Student: The target is the bacterial UPF0735 ACT domain-containing protein CHY_1913: MKKTKFLLVAVDILPEAIRKTAEVKELLSKRPELTVNEAVEKVGISRSAFYKYKDGVFPFYHKASGKIITLALNLEHRAGVLSKVLNFIAQYQGNVLTINQNLPLGGIANVTISIETEEMKVSIEELLEALSQMDGVSKVELVGQS

The starting antibody Fv, numbered sequentially along each chain, is: VH: QVQLQESGPGLVKPSETLSLTCTVSGFEYSKANPHWVRQAPGKGLEWLGVIWYNGSTSYNTPFTSRLTISVDTSKNQFSLKLSSVTAADTAVYYCARNQSVSNWHWGQGTLVTVSS VL: EIVLTQSPDFQSVTPKEKVTITCRASQSIGNLLHWYQQKPDQSPKLLIKHSKNRLSGIPSRFSGSGSGTDFTLTINSLEAEDAATYYCQQIMPLEWTFGQGTKLEIK

Here is the predicted structure of the unmutated complex.
Amino acid sequence: MKKTKFLLVAVDILPEAIRKTAEVKELLSKRPELTVNEAVEKVGISRSAFYKYKDGVFPFYHKASGKIITLALNLEHRAGVLSKVLNFIAQYQGNVLTINQNLPLGGIANVTISIETEEMKVSIEELLEALSQMDGVSKVELVGQS
Amino acid sequence: QVQLQESGPGLVKPSETLSLTCTVSGFEYSKANPHWVRQAPGKGLEWLGVIWYNGSTSYNTPFTSRLTISVDTSKNQFSLKLSSVTAADTAVYYCARNQSVSNWHWGQGTLVTVSS
Amino acid sequence: EIVLTQSPDFQSVTPKEKVTITCRASQSIGNLLHWYQQKPDQSPKLLIKHSKNRLSGIPSRFSGSGSGTDFTLTINSLEAEDAATYYCQQIMPLEWTFGQGTKLEIK
Repeated sequence: MKKTKFLLVAVDILPEAIRKTAEVKELLSKRPELTVNEAVEKVGISRSAFYKYKDGVFPFYHKASGKIITLALNLEHRAGVLSKVLNFIAQYQGNVLTINQNLPLGGIANVTISIETEEMKVSIEELLEALSQMDGVSKVELVGQS
Repeated sequence: QVQLQESGPGLVKPSETLSLTCTVSGFEYSKANPHWVRQAPGKGLEWLGVIWYNGSTSYNTPFTSRLTISVDTSKNQFSLKLSSVTAADTAVYYCARNQSVSNWHWGQGTLVTVSS
Repeated sequence: EIVLTQSPDFQSVTPKEKVTITCRASQSIGNLLHWYQQKPDQSPKLLIKHSKNRLSGIPSRFSGSGSGTDFTLTINSLEAEDAATYYCQQIMPLEWTFGQGTKLEIK
């Protein structure tokens, strides 16, 4: 089985059929009583186009039935960086559940943080982008969602 | 692509409530954070408030007693109500919306004049 | 509340000169600062996101620098069309705050 590669692409440059596929998936999620036929008609895409793309088009972040995410971060190994990250998450009302930090290598610490997101003020996408812009944070990756 | 358009009365009498609606067109995959910003003639930008992703609100301190921001998800709209207006509330009112720190959209702005 | 103080409030500038506008934050905001340009009777236009990242379509004469509390917008060779008011905006997690603005006029 071949590994599937994914790209992060701005919505405004996507072909209409791909964009509308994401819209149909969102509509079906919000209104589970709708059939696929009803949803594709409301959005304005053919059924065949929807089925063509549906298994390859996903939101930037997943709607979770569970409310826990796991982030992998590369932090500069210096005083205050981890604490600033944790305070930042808390300001967004993310609830940190676990922190796992590897021993630093070359001045960089790999940190894994699990966060309960039910009461969070911002989307997961916004949290990830903001964290990646913090001083001392060189990588932020969503590695799990449950 | 997301687009925002402010609407509402351009003239409001003192002591009444200023009411504006921002209509969002275009599809967003996830819920964004609606903001209101205003600019008095010849003055700088003044942030008024936001509705966060979780539905809670934050208002700029001078406005906490007079400002209400709300969302109507069924109409893809969000609204501003500012009570007990005075001439000092005359401004161009902008709606704005962010899905992430780098994904920002602004409306064209609408002038609201508070005058007898 | 995070207060942003811009300098100068106003500057009259000769075309082709280098212009530097500063923004100082009352506490550290990392790289979470945007720069806007606003021409008369127009909505603010985002020029630079996250202190340094110029948006697509923005001329290369615009550059941003800084982190923490001290930020700079530089226009390396001013053109007449750059006459506008410039605002910094901090985007720390929970609130937007704007600087008071810097108005540039062409001599």

Tutor: All structures and binding changes here come from a model's prediction for each variant, not from measurement.

Student: What comes of the first round, heavy-chain S100A with light-chain L32F+M92Y?

Tutor: It outperforms the start in silico and becomes the reference. Light-chain F32 keeps leucine's contact with target F88 and trades target Q133 for M134. Light-chain Y92 packs against target F88 and Q91, where methionine only grazed Q91. Heavy-chain A100 gives up serine's packing on target E125. Gathering aromatic rings around target F88 plausibly helps, though no replacement is tested alone.

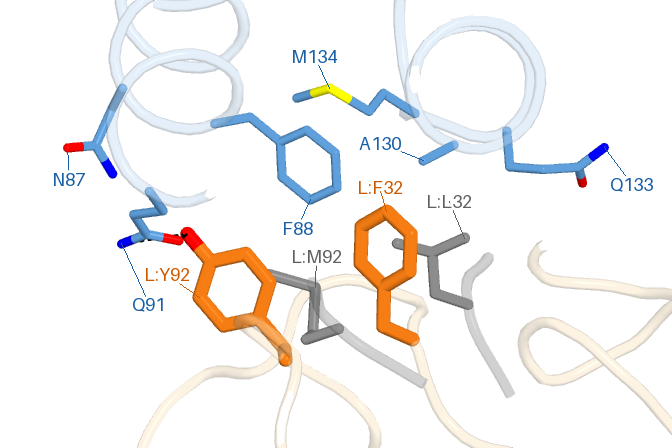
Light-chain L32F+M92Y near target F88, Q91 and M134, with old side chains gray, new ones orange and target residues blue. Here and below, any dashes link polar atoms that lie close in one sampled model; the description keeps to bonds found in a majority of the models.

Student: What about heavy-chain W52K with light-chain Y92H+L94I?

Tutor: Predicted affinity is far lower, and the model cannot place the antibody reliably. In the reference, heavy-chain W52 and light-chain L94 both lie against target K121. A lysine there may be repelled, while histidine would offer target F88 a smaller ring.

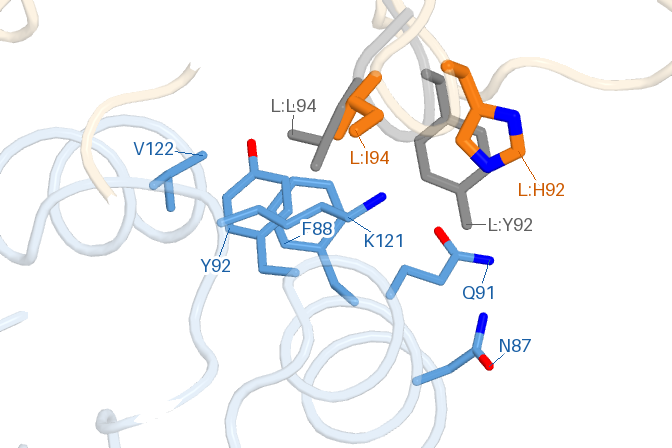
Light-chain Y92H+L94I near target F88, Q91, Y92 and K121.

Student: And heavy-chain S58H with light-chain F32Y+P93S?

Tutor: A large predicted loss, with no dependable structure to inspect. Light-chain F32 had hydrophobic partners, target F88 and M134, which may not welcome a hydroxyl. Removing the proline beside target Q91 could also loosen its loop.

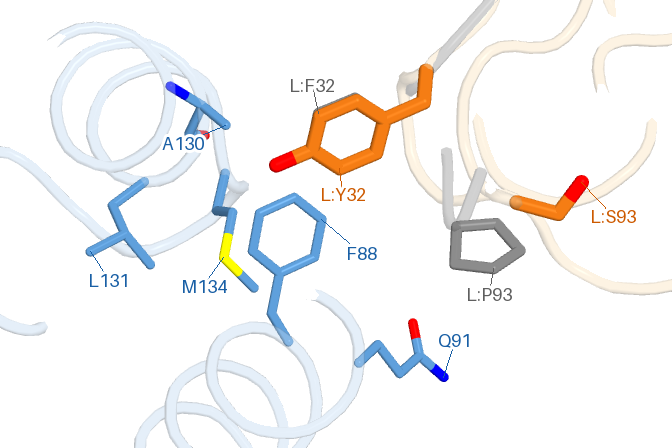
Light-chain F32Y+P93S near target F88, Q91 and M134.

Student: How does heavy-chain N54I with light-chain H50T+P93Y fare?

Tutor: It is far less likely to bind, by the model, and its placement is uncertain. Heavy-chain N54 had a hydrogen bond to the backbone of target E119, and light-chain H50 had one to target Q133. Isoleucine's side chain cannot make the first, and threonine may be too short for the second.

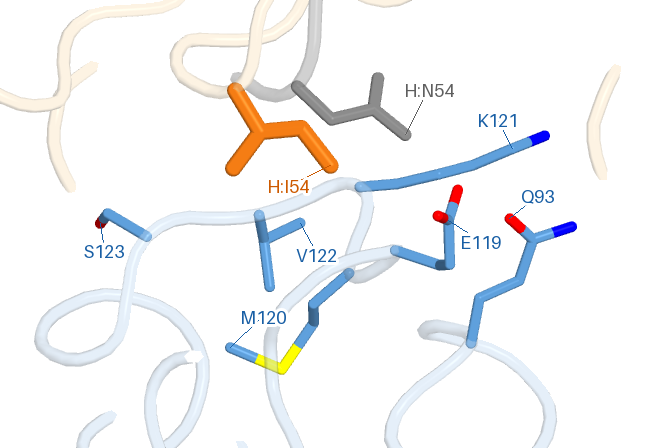
Heavy-chain N54I near target E119, M120 and K121.

Student: What happens with heavy-chain Y53H+A100N and light-chain L94F?

Tutor: They are expected to hurt. Heavy-chain H53 preserves tyrosine's backbone bond to target K121 and its packing on V122 and S123, while heavy-chain N100 only brushes the target. Light-chain F94 loses leucine's snug fit against target Y92 and K121, perhaps the main cost.

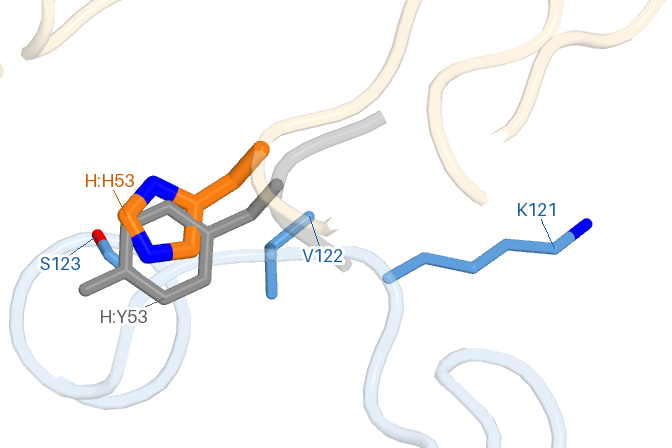
Heavy-chain Y53H near target K121, V122 and S123.

Student: And heavy-chain A100K with light-chain F32I?

Tutor: The pair underperforms in silico. The lysine rests against target E129 without forming a salt bridge. Light-chain I32 still meets target F88 but loses M134, suggesting that phenylalanine's reach matters.

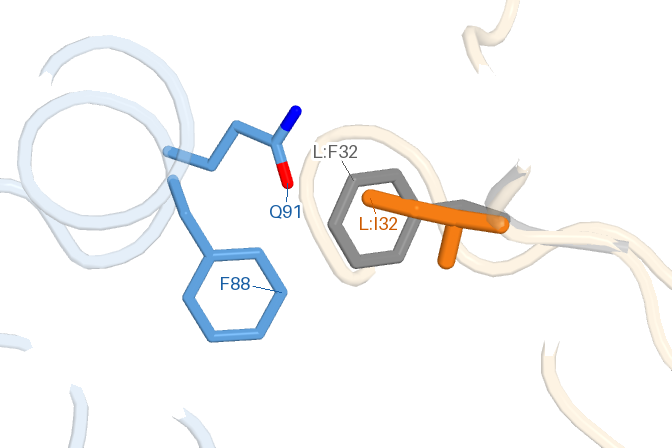
Light-chain F32I near target F88 and Q91.

Student: What of heavy-chain N33K+W52E with light-chain L94F?

Tutor: Predicted affinity drops sharply, and the antibody docks differently. Heavy-chain position 33 abandons its hydrogen bond to target E126 for the region around Q133, and light-chain F94 lands by target S138. Heavy-chain E52 loses tryptophan's contact with target K121 and sits near target E76 and D135, which probably repel it.

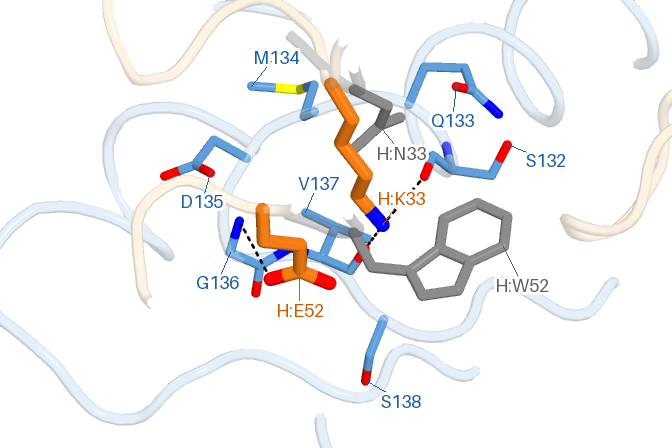
Heavy-chain N33K+W52E near target S132, Q133, D135 and G136.

Student: How about heavy-chain W52Q+N98K+A100Y?

Tutor: This greatly underperforms in silico, yielding no trustworthy arrangement. It removes both the tryptophan against target K121 and the asparagine bonded to target E126, and adds bulk at heavy-chain position 100. Any of these could contribute.

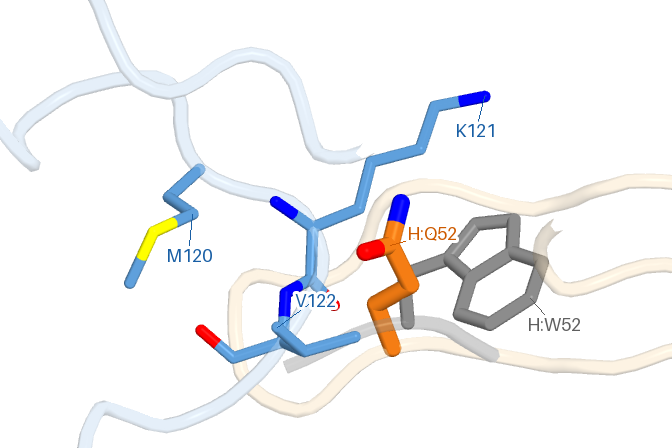
Heavy-chain W52Q near target M120, K121 and V122.

Student: And heavy-chain Y53F+N54P with light-chain L94F?

Tutor: The predicted loss is large, and the docking is unresolved. Proline cannot supply asparagine's hydrogen bond to target E119, and it may distort the neighboring backbone that pairs with target K121. Light-chain L94F may add to the damage.

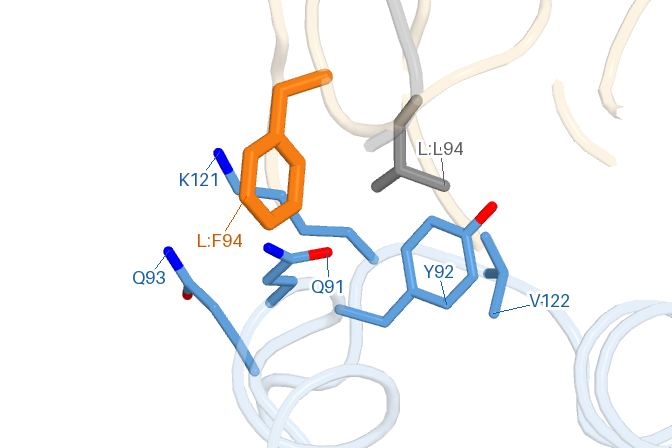
Light-chain L94F near target Y92 and K121.

Student: What does heavy-chain N98D+Q99Y do?

Tutor: Predicted affinity is higher, making this the new reference. Glutamine scarcely reached target S123, whereas heavy-chain Y99 lies against target E126 and E129. The antibody shifts, and the backbone of heavy-chain A100 gains a hydrogen bond to target E126. Heavy-chain D98 exchanges a hydrogen bond to that glutamate for a nearby like charge, which looks unfavorable, so the new contacts may outweigh a cost.

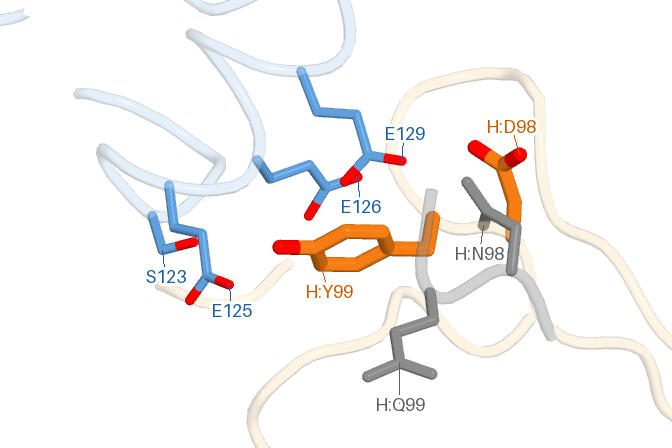
Heavy-chain N98D+Q99Y near target S123, E126 and E129.

Student: What about light-chain G30L+I91F+P93N?

Tutor: A large predicted gain, and all three replacements join the reference. Light-chain positions 30 and 91 previously made no consistent contact. Now the leucine packs against target K84 and N87, while the phenylalanine meets target F88 and hydrogen-bonds through its backbone to target Y92. Light-chain N93 stays peripheral, like the proline. The antibody shifts, bringing heavy-chain W52 against target Y92 too. Wider nonpolar coverage of this helix is a likely explanation.

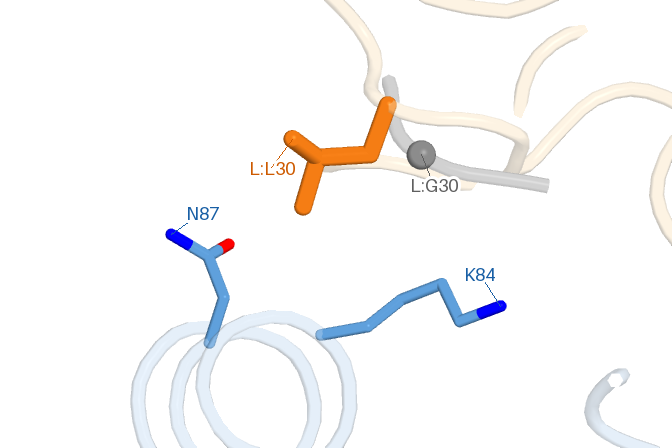
Light-chain G30L near target K84 and N87.

Student: And heavy-chain V101Y with light-chain H50K?

Tutor: By the model, binding is much less likely. The local contacts hardly explain it: tyrosine keeps valine's partners, target F88 and Y92, and light-chain position 50 stays marginal. An accompanying shift may matter, as it separates heavy-chain W52 from target Y92 and light-chain L30 from target K84.

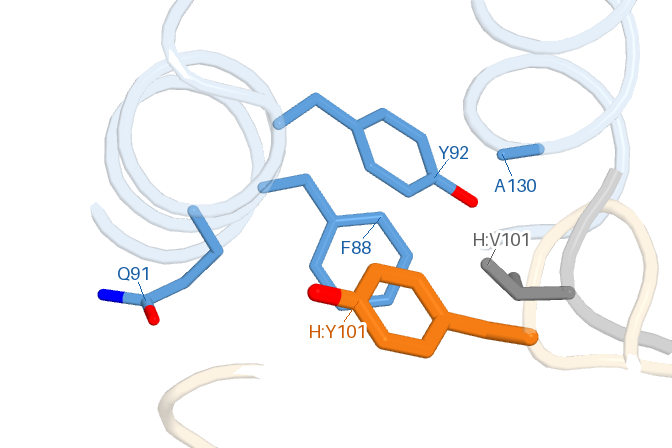
Heavy-chain V101Y near target F88 and Y92.

Student: How does heavy-chain D98E+V101Y with light-chain L30E compare?

Tutor: Predicted affinity is about unchanged, so the reference stays. Light-chain E30 loses leucine's contact with target N87 but forms a salt bridge with target K84. Heavy-chain Y101 keeps target Y92 and trades F88 for E126 and A130, while heavy-chain E98 still faces a like charge. Tyrosine at 101 thus seems tolerable in some company.

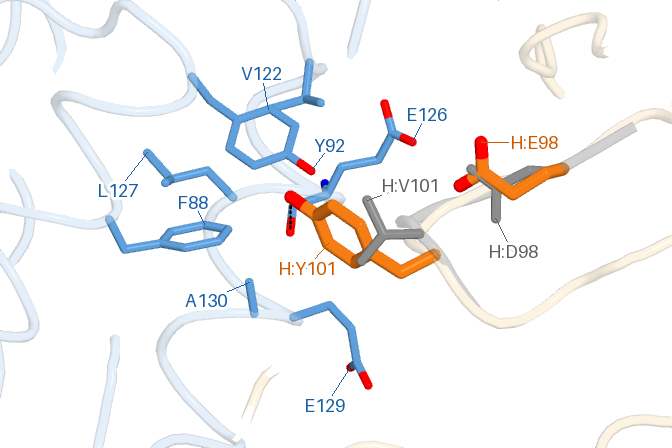
Heavy-chain D98E+V101Y near target F88, Y92, E126 and A130.

Student: What follows from heavy-chain Y29L+W52F+A100G?

Tutor: It is expected to hurt badly, and no convincing complex emerges. Heavy-chain W52 spanned target Y92, K121 and V122, which a smaller ring may not manage. Glycine removes the alanine methyl beside target E126, E129 and A130 and adds flexibility. Heavy-chain Y29 had no lasting target contact but might support its loop.

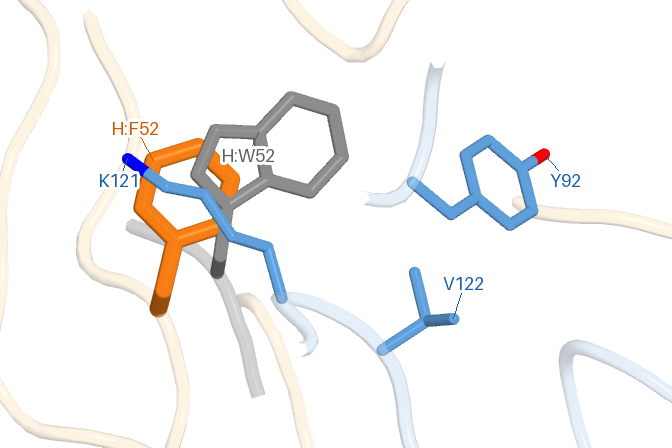
Heavy-chain W52F near target Y92, K121 and V122.

Student: And heavy-chain D98K with light-chain N31G+Y92D?

Tutor: Predicted affinity is much lower, even though the lysine forms a salt bridge with target E129. Light-chain D92 loses tyrosine's hydrogen bond to target N87 and its packing on N87 and Q91, and light-chain position 31 loses its faint contacts. As the antibody shifts, heavy-chain N33 also lets go of target E126. One attractive charge pair apparently cannot repay those losses.

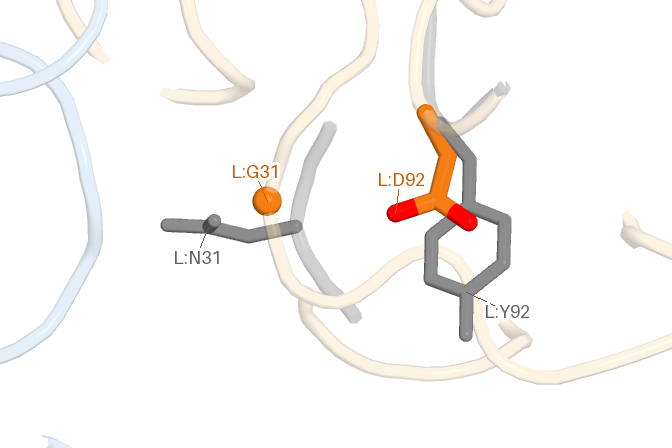
Light-chain N31G+Y92D in close-up.

Student: Which design is best overall?

Tutor: The one carrying heavy-chain N98D+Q99Y+S100A and light-chain G30L+L32F+I91F+M92Y+P93N, which far outperforms the start in silico: VH: QVQLQESGPGLVKPSETLSLTCTVSGFEYSKANPHWVRQAPGKGLEWLGVIWYNGSTSYNTPFTSRLTISVDTSKNQFSLKLSSVTAADTAVYYCARDYAVSNWHWGQGTLVTVSS VL: EIVLTQSPDFQSVTPKEKVTITCRASQSILNFLHWYQQKPDQSPKLLIKHSKNRLSGIPSRFSGSGSGTDFTLTINSLEAEDAATYYCQQFYNLEWTFGQGTKLEIK

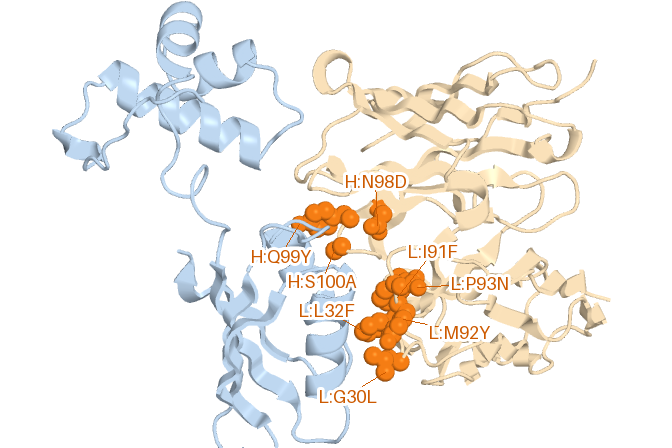
The final complex, with the target pale blue, the binder pale orange and side chains that differ from the start as orange spheres.

Student: So what does this target want from a binder?

Tutor: The predictions favor aromatic and nonpolar cover for the target helix from K84 to Y92, supplied by light-chain L30, F32, F91, Y92 and L94 and heavy-chain V101. Along the target loop from E119 to S123, they favor heavy-chain W52's broad ring, backbone pairing from heavy-chain Y53 and hydrogen bonds from heavy-chain N54. Around target E126 and E129, they favor a polar N33, an aromatic Y99 and a small A100 on the heavy chain.

Combinations that replace heavy-chain W52 or N54, disturb light-chain F32, Y92 or L94, or add lysine near the acidic helix all bring predicted losses. Those are the changes to avoid, though replacements always come in groups here, so each single preference remains an inference.